# Mutating a minibinder against a UspA domain

The binder covers a surface centred on a strand near the end of the target chain, flanked by hydrophobic side chains, helices and loops. The target is a UspA domain-containing protein from an Actinomycetota bacterium.

Target sequence: MTTGNEPNLNEGSPRLTTFVVGVDVSPESLYSLDLAAAIGAPHDVKLVVVHVRTHPGSLGFTPGAAGEYEKSMHEVDDLVHVEVSKRLADYSGESTVVMRDGHVGHELLDVAEEVDADLVIIGHRSHGPVRDAILGSAAASTVHHSHRSVLVAIPPRVGD

Starting 64-residue minibinder: MKKKIQAILDADEGDVDVYEIYDDDEESEEDYDDEEKIYNNSPNTKKLTIEEFIEFFKSFIKEN

Predicted structure:
Amino acid sequence: MTTGNEPNLNEGSPRLTTFVVGVDVSPESLYSLDLAAAIGAPHDVKLVVVHVRTHPGSLGFTPGAAGEYEKSMHEVDDLVHVEVSKRLADYSGESTVVMRDGHVGHELLDVAEEVDADLVIIGHRSHGPVRDAILGSAAASTVHHSHRSVLVAIPPRVGD
Amino acid sequence: MKKKIQAILDADEGDVDVYEIYDDDEESEEDYDDEEKIYNNSPNTKKLTIEEFIEFFKSFIKEN
Repeated sequence: MTTGNEPNLNEGSPRLTTFVVGVDVSPESLYSLDLAAAIGAPHDVKLVVVHVRTHPGSLGFTPGAAGEYEKSMHEVDDLVHVEVSKRLADYSGESTVVMRDGHVGHELLDVAEEVDADLVIIGHRSHGPVRDAILGSAAASTVHHSHRSVLVAIPPRVGD
Repeated sequence: MKKKIQAILDADEGDVDVYEIYDDDEESEEDYDDEEKIYNNSPNTKKLTIEEFIEFFKSFIKEN
């Protein structure tokens, strides 16, 4: 049986590694992107950068609000593309940006399953000791439900 | 089955707490008190520098 995913140009796919990285243009998510590139660069890891749009609860009942929400989503989508392009300009591996809607942790893990990711990277901003910190809901959900390796990155604390 | 890691990297301290876990089903754990505690340190937790984690993870990927 063939491994249906072998890149026909080179060797077999066991050495081809893919990371999923959650990004929402917050400092912690952008730090996690930089970290993912640093870890992935020696092996030209493919970076699948996922932005998950969360729904504001009641927009579906207000037609005009849905239109304004749609414009805001495109502006954030564009900002994500710009930030990712800037930070990965010198990255030697492949990269792509994937937009999803829903719960951050759930959508990240769905993408990770789709691309068979070896690592899921997500940022977290801690308010206390990092080893005992209460993870935000996205990070906690990702860690709790992932069948794949997860790296939670906590950037330098603001106000040091 | 297959091993996975959970790692928490703290940029201020320059270290990574690495937690190796077997990829078992979760159904054997019926504890719903996740909010009250994050995974505490366990005997199989490693504390690495960021550089050490990168090397560790590269080896982990090749072996798993």

The binder's first strand pairs with target V150–I154, while its third helix lies against target I39 and L119. All structures and binding outcomes here are computed predictions, not measurements. Each step mutates the best design so far, and residues are the binder's unless marked as the target's.

## Step 1: A7→G + I8→S + F60→Y

Q: In the first strand, A7 touches target L151 and I8 touches target I154. In the third helix, F60 grazes target S149. Should this be considered a gain-of-binding variant?

A: No, predicted binding falls sharply, with no reliable placement on the target. Glycine and serine may make the strand floppier and remove hydrophobic contact.

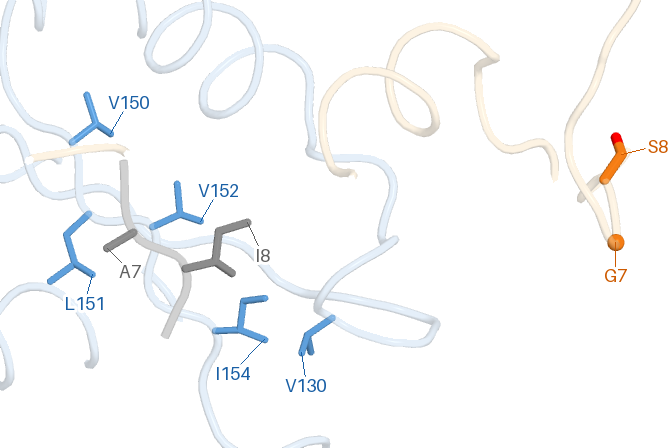
A7→G + I8→S overlaid on the earlier pose, with old side chains gray, new ones orange and target residues, including L151 and I154, blue. In every panel, a dashed line is a polar contact in that particular model; the description keeps to bonds found in a majority of the models.

## Step 2: I8→T + L9→K + Y39→F

Q: I8 meets target I154, L9 rests against target Y31 and L35, and second-helix Y39 has no steady contact. Would ordering this give me a better binder?

A: No, a far worse one is predicted, with no convincing complex. A charged lysine probably suits the hydrophobic patch poorly, though I8→T may contribute.

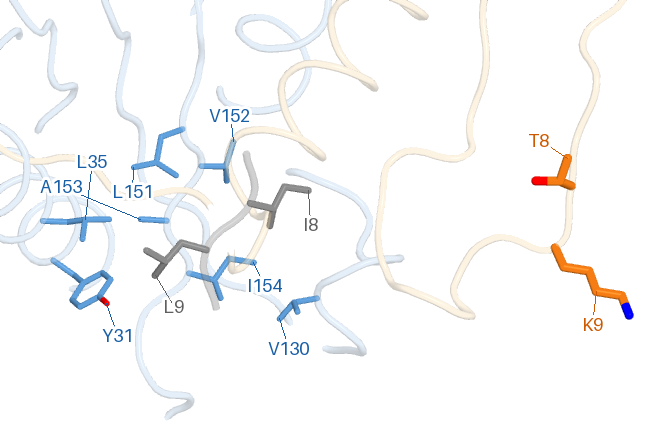
L9→K + I8→T overlaid on the earlier pose, near target Y31, L35 and I154.

## Step 3: K4→F + D12→F + I38→L

Q: At opposite ends of the first strand, K4 and D12 hydrogen-bond to the backbones of target S146 and R157, respectively. Second-helix I38 has no steady contact. Could you help me check whether this version binds better?

A: It is predicted to be much poorer, and its placement is uncertain. Phenylalanine's side chain can make neither hydrogen bond, a plausible cause.

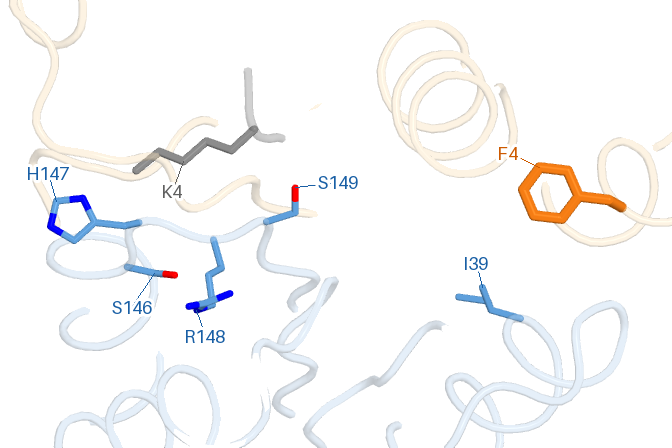
K4→F overlaid on the earlier pose, near target S146, H147 and R148.

## Step 4: A11→F + D12→W + K47→W

Q: In the loop after the first strand, A11 nestles among target Y31, P155 and P156, and D12 meets target P156 and R157. Third-strand K47 has no lasting contact. Does this variant gain binding?

A: No, it loses heavily in the prediction, finding no dependable fit. The loop may lack room for large rings.

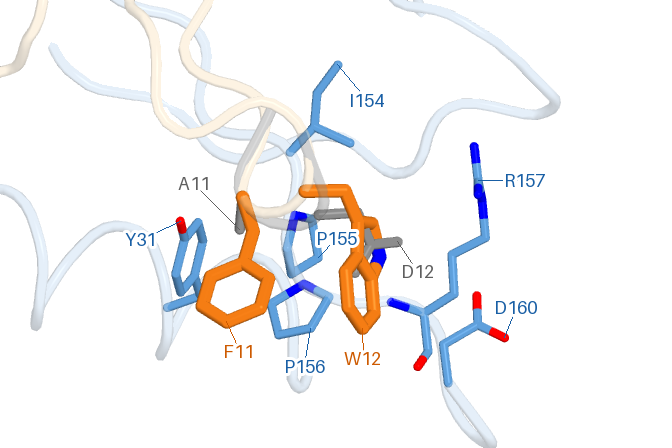
A11→F + D12→W beside target Y31, P156 and R157.

## Step 5: A11→V + I38→M + F60→Q

Q: A11 sits against target Y31, P155 and P156, F60 skims target S149, and I38 has no steady partner. Would ordering this improve on what I have?

A: No, expect a far worse binder, without a settled position. Even valine may crowd position 11, although the other mutations could disturb the binder's fold.

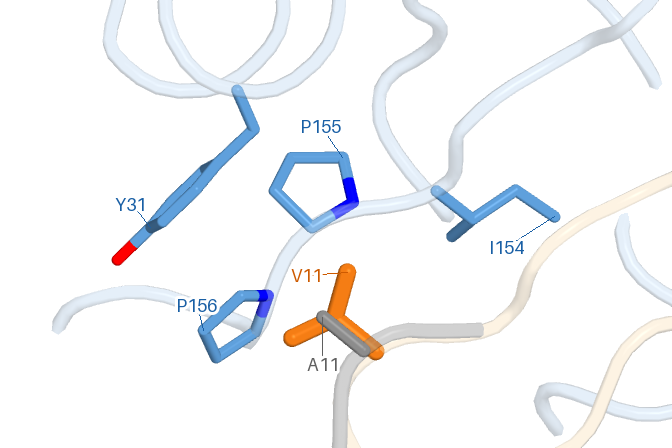
A11→V beside target Y31, P155 and P156.

## Step 6: A7→V + D15→N + K58→R

Q: A7 touches target L151, third-helix K58 touches target H43, and second-strand D15 has no steady contact. Is this version better than the best design so far?

A: No, it is predicted to be poorer. V7 keeps the strand contacts and R58 hydrogen-bonds to target H43, so the contacts do not explain the loss.

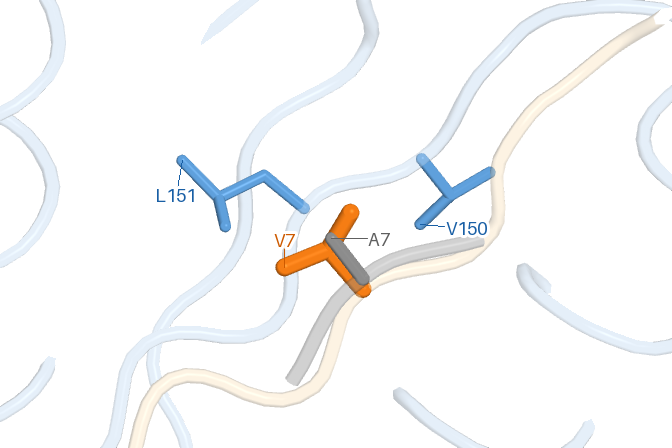
A7→V beside target V150 and L151.

## Step 7: A7→V + I54→L + F57→Y

Q: A7 meets target L151. In the third helix, I54 meets target I39, and F57 meets target F19 and L119. Is this a gain-of-binding variant?

A: No, predicted binding is about neutral. L54 only brushes target I39, which Y57 now reaches. I8 loses target I154 and D23 loses its hydrogen bond to target H147, while K4 and I61 gain contact. These shifts may cancel.

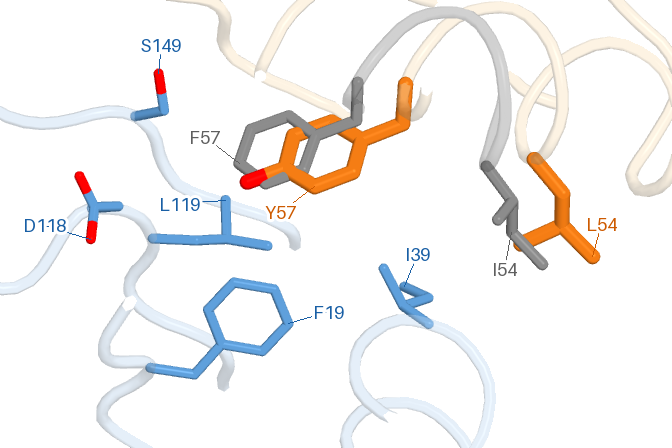
F57→Y + I54→L near target F19, I39 and L119.

## Step 8: D12→V + E26→S + K47→G

Q: D12 touches target P156 and hydrogen-bonds to the backbone of target R157. Loop residue E26 and K47 lack steady contacts. Would ordering this give me a better binder?

A: No, the prediction is far worse, with no trustworthy arrangement. Every hydrophobic replacement of D12 accompanies a large loss, suggesting its polar group matters, though it never changes alone.

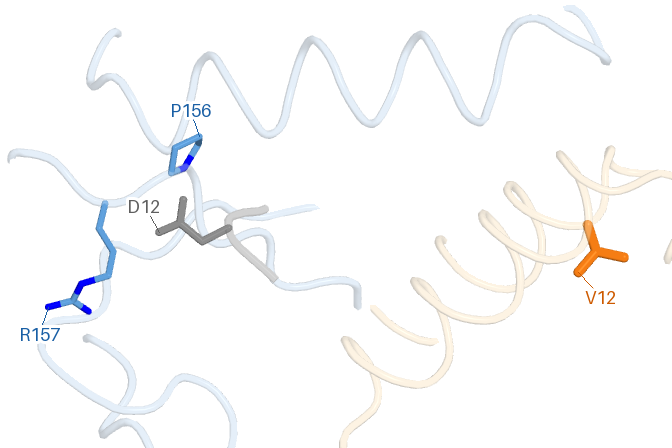
D12→V overlaid on the earlier pose, near target P156 and R157.

## Step 9: D15→Y + K47→Y + F57→L

Q: F57 lies against target F19 and L119, while D15 and K47 have no regular partners. Could you check whether this is the better binder?

A: The two are predicted to be on par. L57 touches target L16 and L119, and its helix neighbours gain contacts, while L9 loses target Y31. Position 57 apparently can do without a ring.

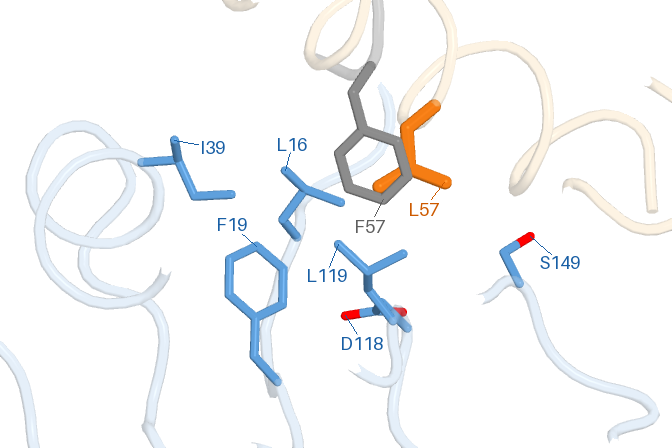
F57→L near target L16, F19 and L119.

## Step 10: Q6→H + D10→F + E26→M

Q: In the first strand, Q6 hydrogen-bonds to the backbone of target V143 and D10 touches target V130. E26 has no steady contact. Should this count as gaining binding?

A: No, computed binding is roughly unchanged. H6 keeps the bond, F10 adds target R131 and I154, and D15 and D17 form salt bridges with target R131. D23 loses its bond to target H147. Extra contacts need not improve a prediction.

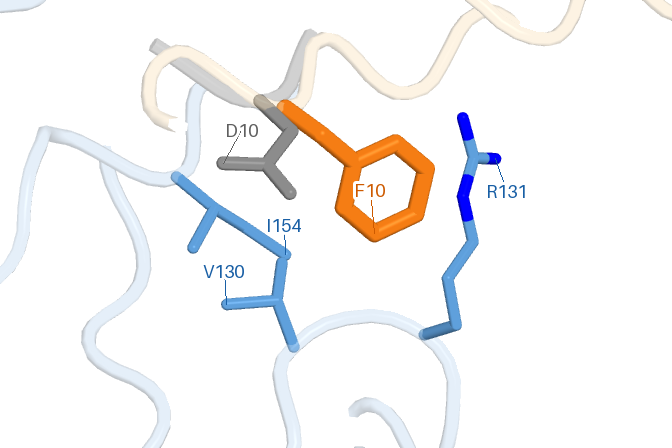
D10→F beside target V130, R131 and I154.

## Step 11: L9→F + D33→T + D34→S

Q: L9 rests on target Y31 and L35. D33 and D34, where the first helix ends, lack steady contacts. Would ordering this get me a better binder?

A: Yes, a better one is predicted, and all three mutations carry forward. F9 keeps leucine's partners and may fill the patch more fully, though removing two negative charges could also help. Y32 gains target H144, and F57 trades target F19 for target L16 and S149.

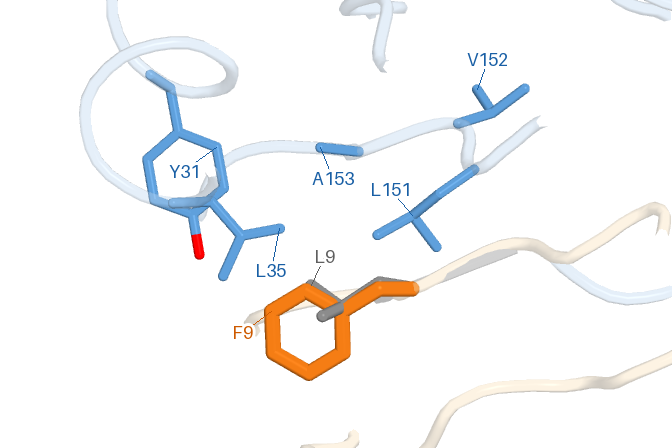
L9→F beside target Y31 and L35.

## Step 12: Q6→V + E35→V + I61→L

Q: Q6 hydrogen-bonds to target V143, second-helix E35 grazes target L135, and third-helix I61 brushes target P14–L16 and D118. Does this version beat the best design so far?

A: Yes, it is the better predicted binder, and all three mutations stay. V6 loses the bond but still touches target V143. V35 meets target V130 and pairs its backbone with target A133, while L61 settles against target D118. Better hydrophobic fit and the new pairing may explain the gain.

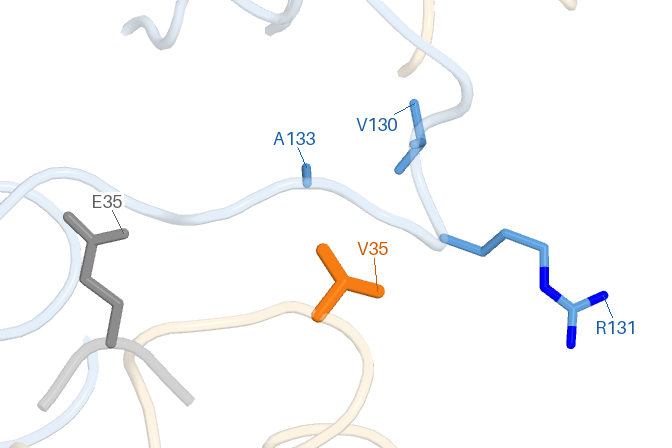
E35→V near target V130, R131 and A133, with the old binder overlaid on the new pose.

## Step 13: I5→S + D23→Y + K62→Y

Q: First-strand I5 bonds through its backbone to target S149 and V150, loop residue D23 hydrogen-bonds to target H147, and third-helix K62 touches target P14. Is this a gain-of-binding variant?

A: No, predicted binding drops steeply, leaving no clear placement. Serine may weaken the pairing strand, but either tyrosine could share the blame.

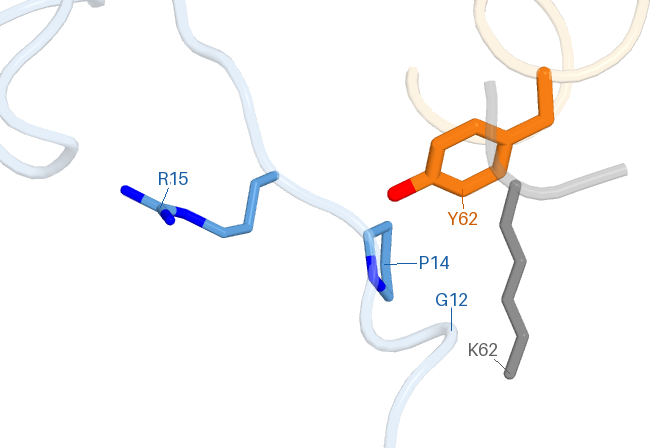
K62→Y overlaid on the earlier pose, near target P14 and R15.

## Step 14: A7→E + D17→I + D23→S

Q: A7 faces target L151, second-strand D17 skims target V130, and D23 bonds to target H147. Would I get a better binder by ordering this?

A: No, a far worse one is expected, with no reliable complex. Glutamate probably buries a charge at a site that accommodates valine in step 7.

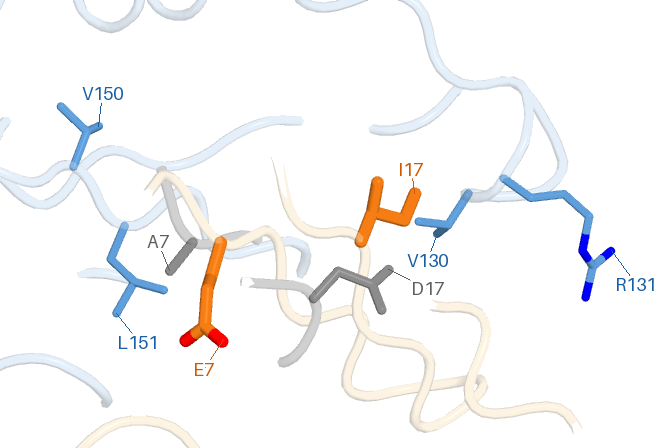
A7→E + D17→I near target V130, R131 and L151.

## Step 15: D23→M + Y32→F + K62→R

Q: D23 bonds to target H147, first-helix Y32 lies against target A140, V143 and H144, and K62 meets target P14. Could you check whether this version is better?

A: It is predicted to be much poorer, with its position unresolved. The cause is unclear: losing tyrosine's hydroxyl or the aspartate may matter, yet D23's bond disappears without net harm in steps 7 and 10.

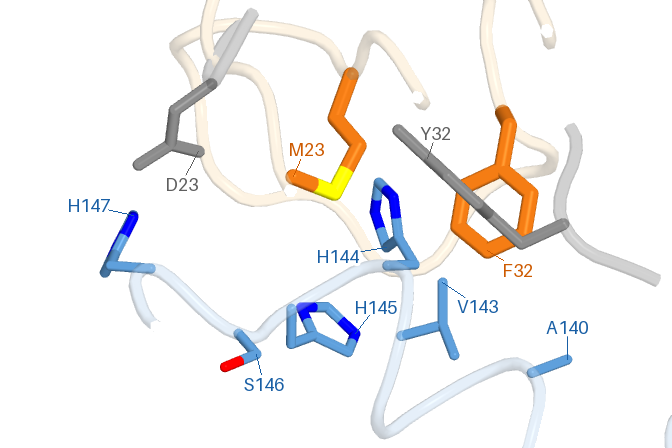
Y32→F + D23→M overlaid on the earlier pose, near target V143, H144 and H147.

## Step 16: I5→M + I38→Q + F57→S

Q: I5 pairs with target V150, I38 brushes target L135, and F57 spans target L16, D118, L119 and S149. Does this variant gain binding?

A: No, it suffers a large predicted loss. M5 keeps the backbone bonds, but S57 retains only target L16 and Q38 has no steady contact. I8, T33 and V35 also lose interactions. Serine is probably too small and polar for a site where tyrosine and leucine are tolerated.

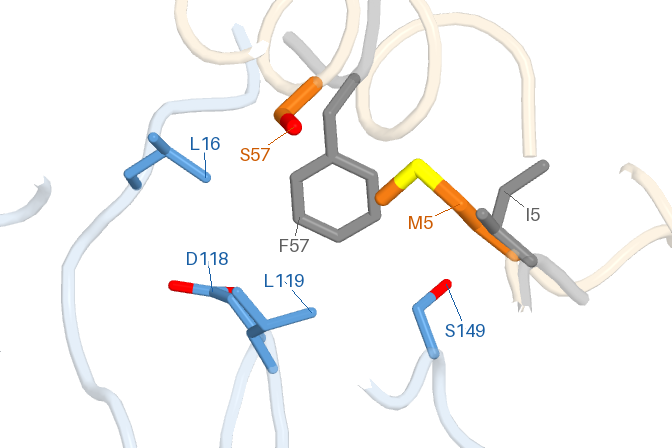
I5→M + F57→S near target L16, L119 and S149.

## Step 17: A11→G + E27→L + S28→D

Q: A11 touches target Y31, P155 and P156. In another loop, E27 grazes target H144 and S28's backbone hydrogen-bonds to it. Would ordering this give me a better binder?

A: Yes, the prediction is better, and all three mutations carry forward. G11 keeps only its backbone bond with target I154, while L27 and D28 just brush target H144. D10 and D12 lose interactions with target R157, and D23 its bond to target H147. The contacts do not explain the gain, though glycine may relieve a tight turn.

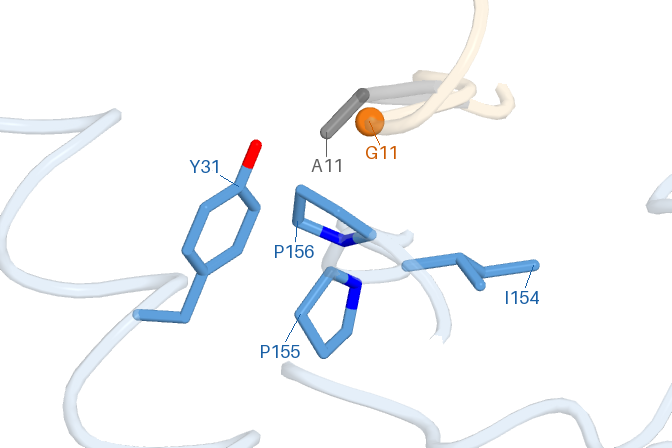
A11→G beside target Y31, I154 and P156.

## Step 18: D25→E + E30→L + Y32→L

Q: Y32 covers target A140, V143 and H144, while loop residue D25 and first-helix E30 lack steady contacts. Is this version better than the best design so far?

A: No, it is predicted to be poorer. L32 reaches only target V143 and E29 loses target A140, although D23 regains its bond to target H147. Leucine probably covers this target helix less well than tyrosine.

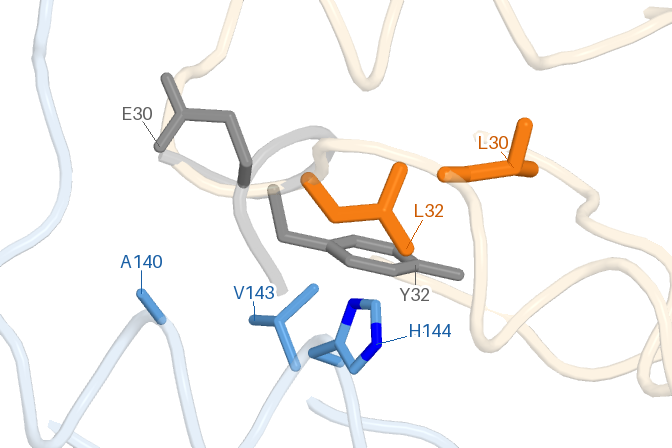
Y32→L + E30→L near target A140, V143 and H144.

## The resulting design

The best design comes from step 17 and is predicted to bind far better than the start, with a confidently modelled interface. It carries Q6→V + L9→F + A11→G + E27→L + S28→D + D33→T + D34→S + E35→V + I61→L.

Final sequence: MKKKIVAIFDGDEGDVDVYEIYDDDELDEEDYTSVEKIYNNSPNTKKLTIEEFIEFFKSFLKEN

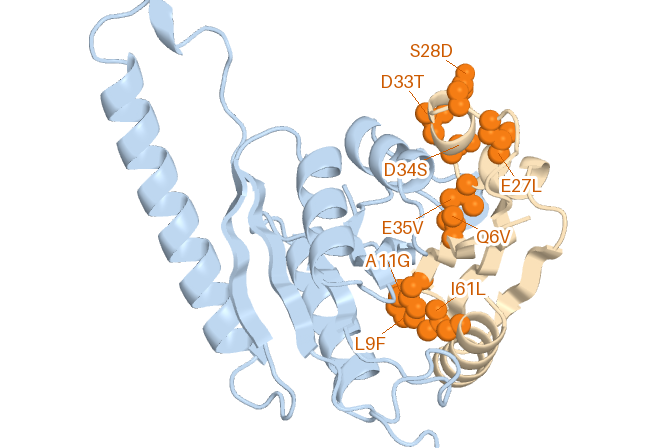
The final complex, with the target pale blue, the binder pale orange and side chains that differ from the start as orange spheres.

## What this target wants

Because mutations come in groups, preferences at single positions are inferences. The predictions favor a strand whose positions 5, 7, 9 and 11 pair with target V150, V152 and I154. They favor hydrophobic side chains at 5, 6 and 8, a small uncharged one at 7, phenylalanine at 9 against target Y31 and L35, and glycine or alanine at 11. Polar K4 and D12 secure the ends.

On one flank, they favor tyrosine at 32 against target A140, V143 and H144, and valine at 35 against target V130, with backbone bonds from 33 and 35 to target L135 and A133. On the other, they favor a sizeable, mostly hydrophobic side chain at 57 against target L119.

The predictions disfavor variants with charge at 7 or 9, bulk at 11, hydrophobic replacements at 4 or 12, serine at 5, 8 or 57, or any tested replacement of D23 or Y32.